Designing an antibody against ferrous iron transport protein A

Our starting design is an antibody Fv whose heavy and light chain loops lie across the strands of ferrous iron transport protein A from Eubacteriales.

Target sequence: MKENLHATKKANALCDLKKGQFGCVNGLDSSEGMNRRLQDIGLIEGTTVECVQLSPGGELAAYLVRGAVMALRTEDAAKVYINKM

Starting design: VH: DVQLQESGPSLVKPSQTLSLTCSVTGDSITSNAWSWIRKFPGNRLEYMGFVFDSKHKYYNPSLKSRISITRDTSKNQYYLDLNSVTTEDTATYYCANFPLDYWGQGTLVTVSA VL: DIVLTQSPATLSVTPGNSVSLSCRASQSLFLVLHWYQQKSHESPRLLIKYISELQSGIPSRFSGSGSGTDFTLSINSVETEDFGMYFCQQRLTDLTTFGGGTKLEIK

Backbone model:
């Protein structure tokens, strides 16, 4: 029996975070290879992530993950699912 | 407008468990992660940890074996339990939202025989 | 652990004068350095986030600057309501740490 999928979600994806907001990673929905790369940089379930900067054009954002800052394009961040903290 | 209020004993004996409650009003406790912080005599601040849900918590490594932070969504409260206290645990204890944007008023807990 | 060293420990000032408070980090903090004020008998209040972003409702006489490991909180023309403790804070990792504080006092 799979766990209850109707859990109350607060935010949907990493790209939904504004500067100064936090999320807890709860899944990845990219290709297998991209998921592995995202996990290697620390985007694994249960990890706290912070949006620390947004690009002027809104196409990139900088995220703090386990002491490291990384930039992700909106399309890649959209496939990292989170619960807003 | 969110408000946080600490409650619990002001005096605890050594070796006992210090237990505090934070009551949250103006927001659902499930909407955020929630922190405990303490300020020692001499004005040193120490981050104690946070709770988001049963699977996502963080405890300061210096407290890891003694601390538990839990929540009760039906009461809109979260809790601090600090085991085996000593006089060095005398401090003002604050609840706050996870990123420390807003804080409760604080409650002084004295650990004394 | 990231250590934040604040100096001076105590700073005495006559109202109307300007002051600068120092916070030095044991490693680069990137943007994640914040400042709190705590007046007597009050809870800490967020003043400045991300080095230089003034929190809503904080007077413009407060400002923050710095980069890397060296950060400064400046108060232009100190007012009597500004006396109290000032703490820098970082949360680059899961363990948030605070500086030891600077006490701003009259004279």
């Amino acid at each position: 029996m799979k766990e209850n999928l109707h859990a109350t979600k607060k935010a949907n994806a990493l790209c939904d975070l504004k500067k100064g907001q936090f999320g807890c990673v709860n899944g990845l929905d990219s290709s297998e290879g991209m998921n592995r790369r995202l996990q290697d940089i620390g985007l694994i379930e249960g990890t706290t992530v912070e949006c620390v900067q947004l690009s002027p054009g809104g196409e990139l954002a900088a995220y703090l993950v386990r002491g490291a800052v990384m930039a992700l394009r909106t399309e890649d961040a959209a496939k990292v699912y989170i619960n807003k903290m | 407008d969110v408000q946080l209020q600490e409650s619990g004993p002001s005096l605890v004996k050594p070796s006992q468990t210090l237990s505090l409650t934070c009551s949250v009003t103006g927001d659902s406790i499930t909407s955020n992660a929630w922190s405990w912080i303490r300020k020692f005599p001499g004005n040193r601040l120490e981050y104690m940890g946070f709770v988001f849900d049963s699977k996502h918590k963080y405890y300061n490594p210096s407290l890891k074996s003694r601390i538990s932070i839990t929540r009760d969504t039906s009461k809109n409260q979260y809790y601090l339990d600090l085991n085996s206290v000593t006089t060095e645990d005398t401090a003002t204890y604050y609840c706050a939202n996870f990123p420390l944007d807003y804080w409760g008023q604080g409650t002084l807990v004295t650990v004394s025989a | 652990d990231i250590v934040l060293t604040q100096s001076p420990a105590t700073l005495s000032v006559t109202p109307g004068n300007s002051v600068s408070l120092s916070c030095r980090a044991s490693q680069s903090l990137f943007l994640v350095l914040h400042w709190y004020q705590q007046k007597s008998h009050e809870s800490p209040r967020l003043l400045i986030k991300y080095i230089s972003e003034l929190q809503s409702g904080i007077p413009s006489r407060f400002s923050g600057s710095g980069s890397g490991t060296d950060f400064t909180l400046s108060i232009n023309s100190v007012e009597t309501e500004d006396f109290g403790m000032y703490f820098c804070q970082q949360r680059l990792t899961d363990l948030t740490t605070f500086g030891g504080g600077t006490k701003l006092e009259i004279k």

All structures here are computed, and each swap's effect is inferred from a prediction model's score for the interface rather than measured. Numbering runs sequentially along each chain.

Heavy Ala33, Phe50, Phe52, His56 and Phe98 gather around target Met85, while heavy Phe98, heavy Pro99 and light Arg91 meet target Phe22. Light Tyr50 lies against target Lys19 and Gly20 and hydrogen bonds to target Glu50. Salt bridges join light Glu53 to target Lys19 and light Arg91 to target Glu50. This is our first reference, the running best on which new designs are built.

What happens if we swap light tyrosine 50 to tryptophan and light threonine 93 to serine?

Result: Computed binding goes down sharply, and the antibody cannot be placed reliably. Light Thr93 only grazes target Gly67, so suspicion falls on the tryptophan, which is bulkier than tyrosine and lacks its hydroxyl for bonding to target Glu50.

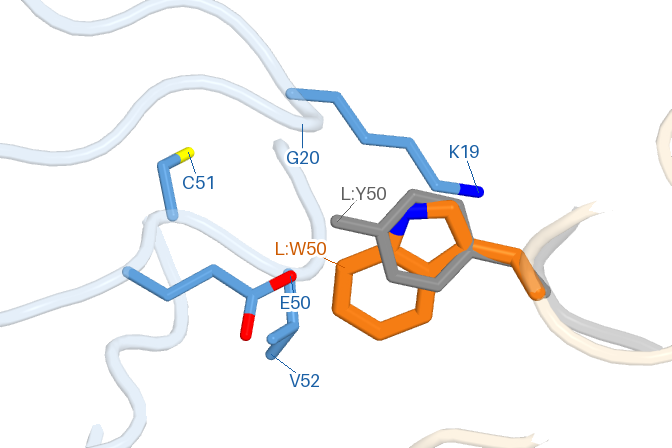
Light tyrosine 50 (old side chain, gray) to tryptophan (new, orange), overlaid on the reference pose near target Lys19, Gly20 and Glu50 (blue). Dashes in these pictures mark polar contacts in a single prediction; the text goes by what most predictions agree on, which may be fewer bonds.

What about light tyrosine 50 to valine with light leucine 92 to tyrosine?

Result: This design is far inferior by the score, with no dependable structure. Valine probably cannot span target Lys19 and Glu50, though losing light Leu92 against target Leu64 may also matter.

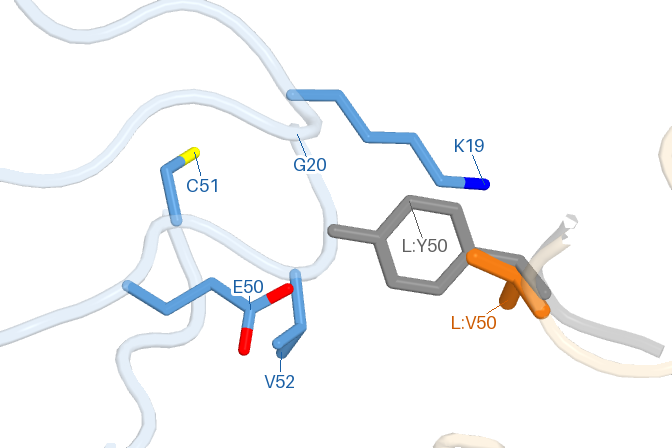
Light tyrosine 50 to valine, overlaid on the reference pose near target Lys19 and Glu50.

How do heavy phenylalanine 52 to leucine and heavy phenylalanine 98 to tyrosine fare?

Result: The pair is predicted to diminish binding greatly, and the pose is uncertain. In the reference, heavy Phe52 covers target Cys24, Asn83, Lys84 and Met85. Leucine may cover too little, or the added hydroxyl may fit poorly near target Phe22.

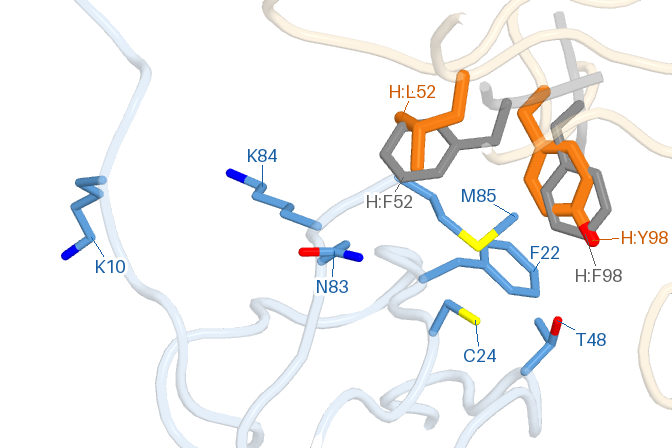
Heavy phenylalanine 52 to leucine and phenylalanine 98 to tyrosine, with target Phe22, Cys24 and Met85.

And heavy phenylalanine 98 to glycine with light phenylalanine 30 to glutamine?

Result: Computed binding goes down. The heavy ring that meets target Phe22, Thr48 and Met85 is gone, as is the light ring on target Val52 and Val69. Lost nonpolar contact is a plausible cause, but no trustworthy pose confirms it.

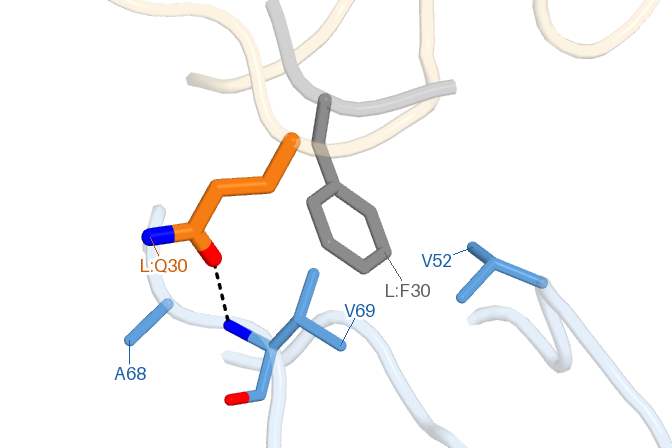
Light phenylalanine 30 to glutamine, with target Val52 and Val69.

What follows from heavy phenylalanine 50 to methionine and light tyrosine 50 to leucine?

Result: By the score, this is far inferior, and its placement is unresolved. Both replacements are hydrophobic, but leucine cannot hydrogen bond to target Glu50, and methionine offers target Met85 no flat ring.

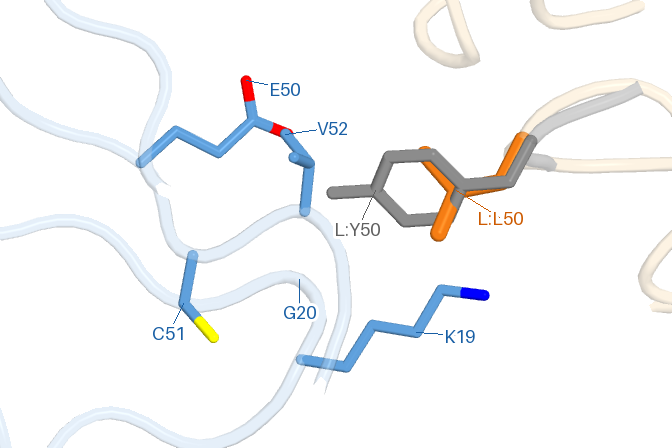
Light tyrosine 50 to leucine, overlaid on the reference pose near target Gly20 and Glu50.

What would you expect from heavy phenylalanine 98 to lysine and light threonine 96 to tryptophan?

Result: Together they are predicted to boost binding, and this becomes the reference. Light Thr96 has no steady contact, whereas tryptophan reaches target Phe22, on which light Arg91 stops packing. Heavy Lys98 keeps target Phe22 and Met85 but gives up Thr48. The new aromatic contact may explain the gain, although neither swap is tested alone.

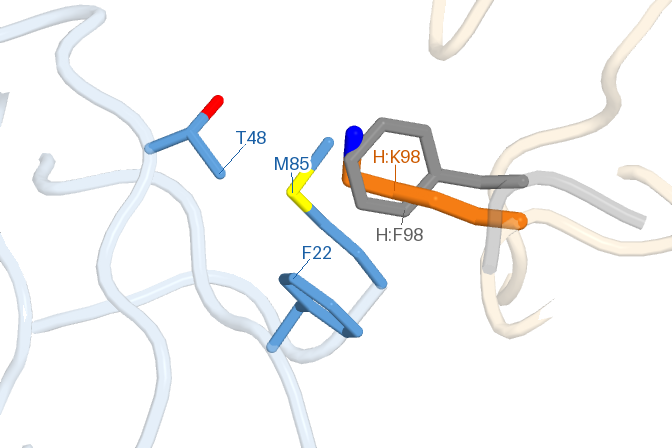
Heavy phenylalanine 98 to lysine, with target Phe22, Thr48 and Met85.

From here, what do heavy serine 31 to tyrosine and light tyrosine 50 to arginine do?

Result: Computed binding goes down steeply, leaving no reliable pose. Heavy Ser31 only skims the target, while the reference's light Tyr50 hydrogen bonds to both target Glu50 and the backbone of target Gly20. Arginine could pair with the glutamate, but lacks the ring and may repel target Lys19.

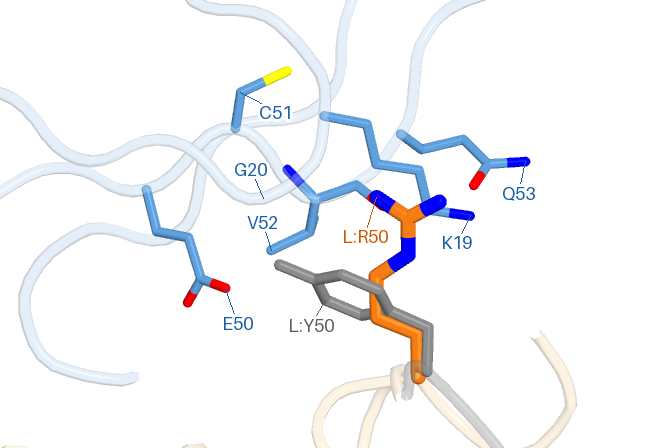
Light tyrosine 50 to arginine, overlaid on the reference pose near target Lys19, Gly20 and Glu50.

How about heavy serine 31 to glutamine with heavy phenylalanine 52 to valine?

Result: The design is much inferior by the score. Heavy Gln31 stays peripheral, and valine merely brushes target Met85, where the ring also reaches target Cys24 and Asn83. Heavy Phe50 loses target Met85 too, suggesting that the cluster loosens, despite a new contact between light Val32 and target Val52.

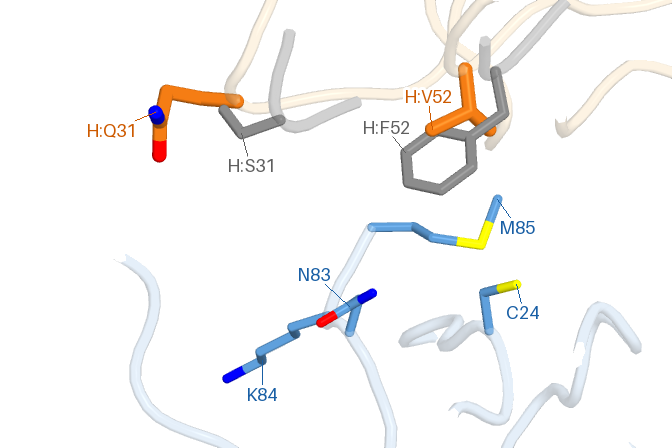
Heavy phenylalanine 52 to valine and serine 31 to glutamine, with target Cys24, Asn83 and Met85.

What if we swap light leucine 31 to isoleucine and light valine 32 to leucine?

Result: Computed binding goes up, and both swaps join the reference. Light residue 31 trades target Gln53 for the nonpolar Val52, and light Leu32 settles against target Leu64, which valine hardly reaches. Together they seem to fit this hydrophobic patch more closely.

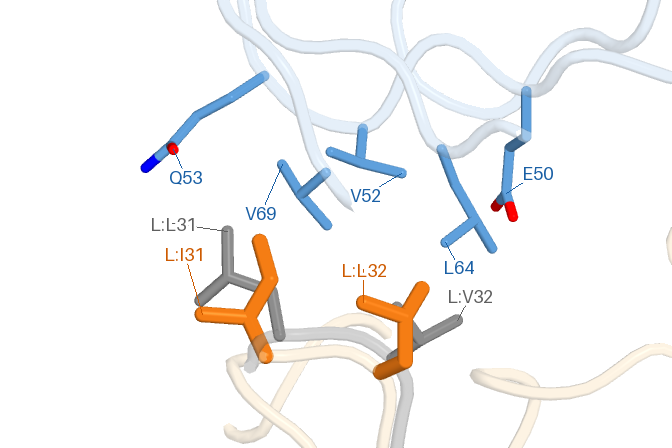
Light leucine 31 to isoleucine and valine 32 to leucine, with target Val52, Gln53 and Leu64.

Where do heavy lysine 98 to proline and light arginine 91 to glutamine take us?

Result: They are predicted to diminish binding severely, and no convincing pose emerges. Proline may bend the loop and forfeit lysine's contact with target Phe22, while glutamine removes a positive charge near target Glu50.

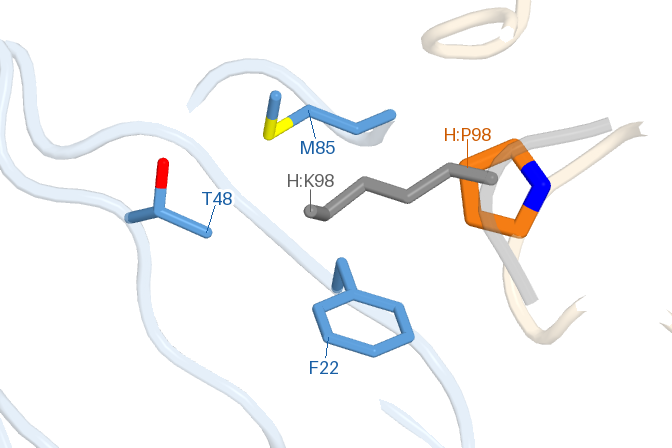
Heavy lysine 98 to proline, overlaid on the reference pose near target Phe22 and Met85.

What of heavy phenylalanine 52 to aspartate and light tyrosine 50 to aspartate?

Result: Computed binding goes far down, with the placement uncertain. Short, charged side chains probably cannot replace the rings against target Met85 and Val52, and light Asp50 may repel target Glu50.

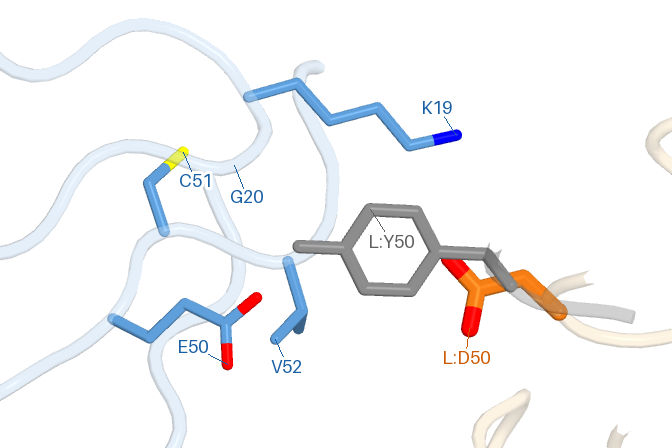
Light tyrosine 50 to aspartate, with target Lys19, Glu50 and Val52.

How do heavy asparagine 32 to glycine and heavy proline 99 to alanine compare?

Result: This design is superior by the score and becomes the reference. Yet heavy residue 32 now only grazes target Met85, and heavy residue 99 likewise eases off target Phe22. The contacts do not explain the gain; greater loop freedom is one possibility.

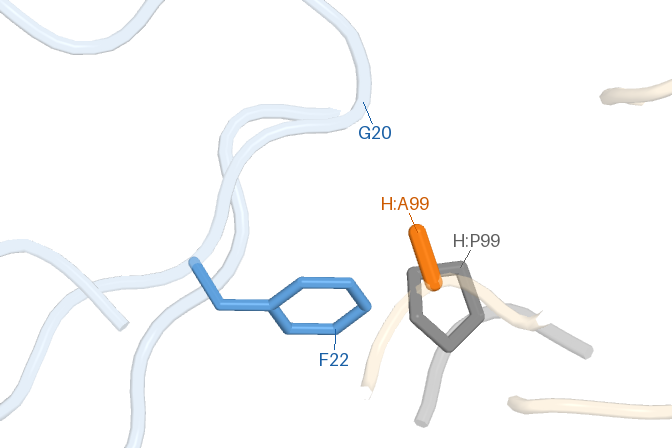
Heavy proline 99 to alanine, with target Gly20 and Phe22.

What happens with heavy phenylalanine 50 to glutamine and light tyrosine 50 to proline?

Result: The swaps are predicted to diminish binding greatly, and the structure is unreliable. Glutamine is likely a poorer neighbor for target Met85, and proline cannot supply tyrosine's hydrogen bonds to target Gly20 and Glu50.

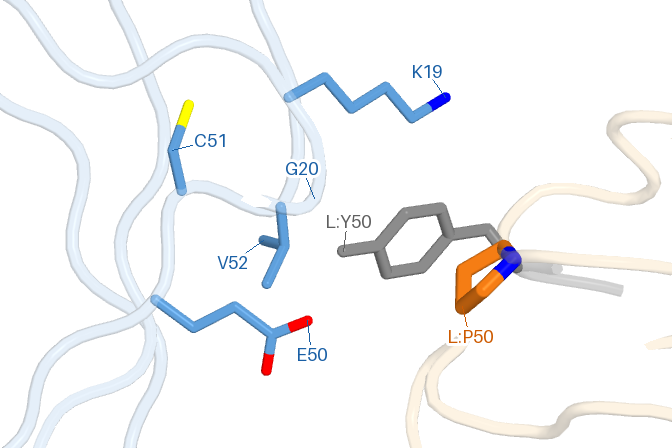
Light tyrosine 50 to proline, overlaid on the reference pose near target Gly20 and Glu50.

And heavy serine 31 to histidine with light tyrosine 50 to threonine?

Result: By the score, it is far inferior. Heavy His31 remains marginal. Light Thr50 touches and hydrogen bonds to target Lys19, against which light Glu53 now also rests. That apparently cannot make up for the lost bonds to target Gly20 and Glu50, or for light residues 31 and 50 leaving target Val52.

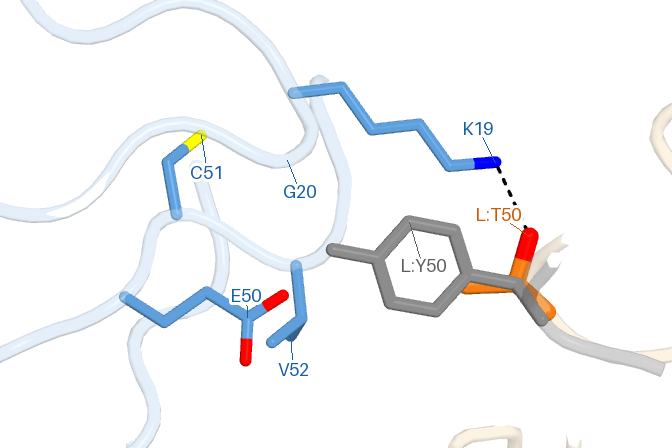
Light tyrosine 50 to threonine, with target Lys19, Gly20, Glu50 and Val52.

What do heavy glycine 32 to asparagine and light leucine 32 to glycine give?

Result: Computed binding goes down sharply. Heavy Asn32 regains target Met85 and light Glu53 leans on target Lys19, but light Gly32 loses target Val52 and Leu64. Uncovering that patch is a likely cost, though the heavy reversal may contribute.

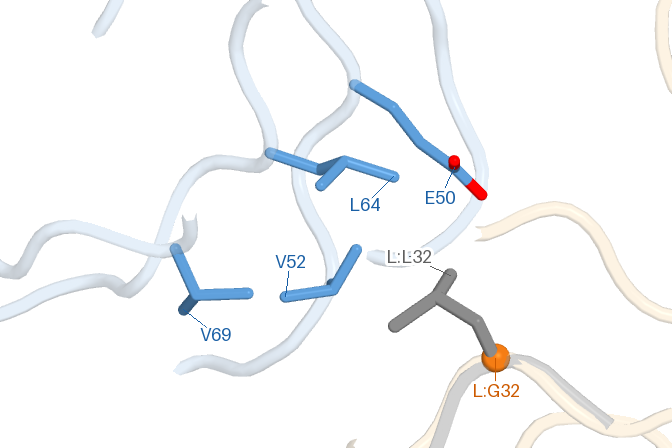
Light leucine 32 to glycine, with target Val52 and Leu64.

What about heavy phenylalanine 50 to valine with light phenylalanine 30 to leucine?

Result: This pair is predicted to diminish binding greatly. Light Leu30 keeps target Val69, whereas heavy Val50 loses target Met85 and heavy Phe52 slips off target Lys84. Although heavy Lys98 picks up target Met85, the heavy swap seems the likelier cause.

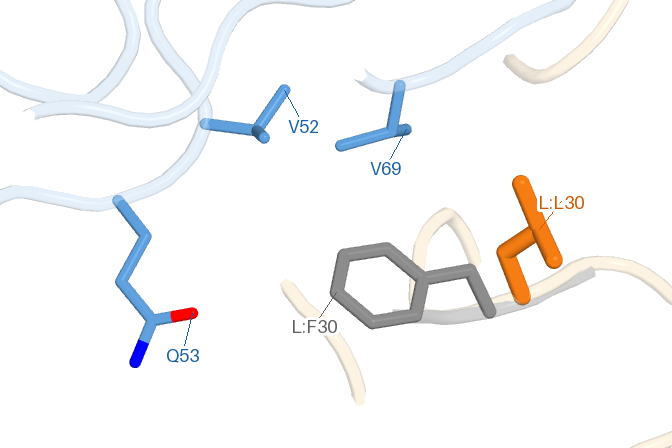
Light phenylalanine 30 to leucine, with target Val52 and Val69.

The best design overall therefore carries heavy Gly32, Lys98 and Ala99 with light Ile31, Leu32 and Trp96. It is far superior to the start by the score, and its interface is confidently predicted.

Final design: VH: DVQLQESGPSLVKPSQTLSLTCSVTGDSITSGAWSWIRKFPGNRLEYMGFVFDSKHKYYNPSLKSRISITRDTSKNQYYLDLNSVTTEDTATYYCANKALDYWGQGTLVTVSA VL: DIVLTQSPATLSVTPGNSVSLSCRASQSLFILLHWYQQKSHESPRLLIKYISELQSGIPSRFSGSGSGTDFTLSINSVETEDFGMYFCQQRLTDLWTFGGGTKLEIK

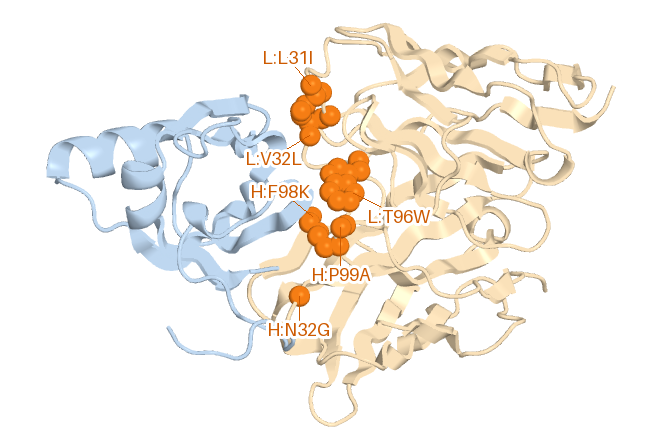
The final complex, with the target pale blue, the antibody pale orange and side chains that differ from the start as orange spheres.

So what does this target want? Because the swaps come in pairs, each position's role is an inference. The predictions favor tyrosine at light 50, lying across target Lys19, Gly20 and Val52 and hydrogen bonding to target Gly20 and Glu50, with the untested light Glu53 salt bridge alongside. They favor phenylalanines at heavy 50 and 52 around target Met85, light Trp96 with heavy Lys98 against target Phe22, and hydrophobic side chains at light 30 to 32 over target Val52, Leu64 and Val69. Small residues suit heavy 32 and 99 when introduced together. The predictions argue against replacing light Tyr50, even with tryptophan, removing the rings at heavy 50 or 52, putting glycine or proline at heavy 98, or stripping the side chain from light 32.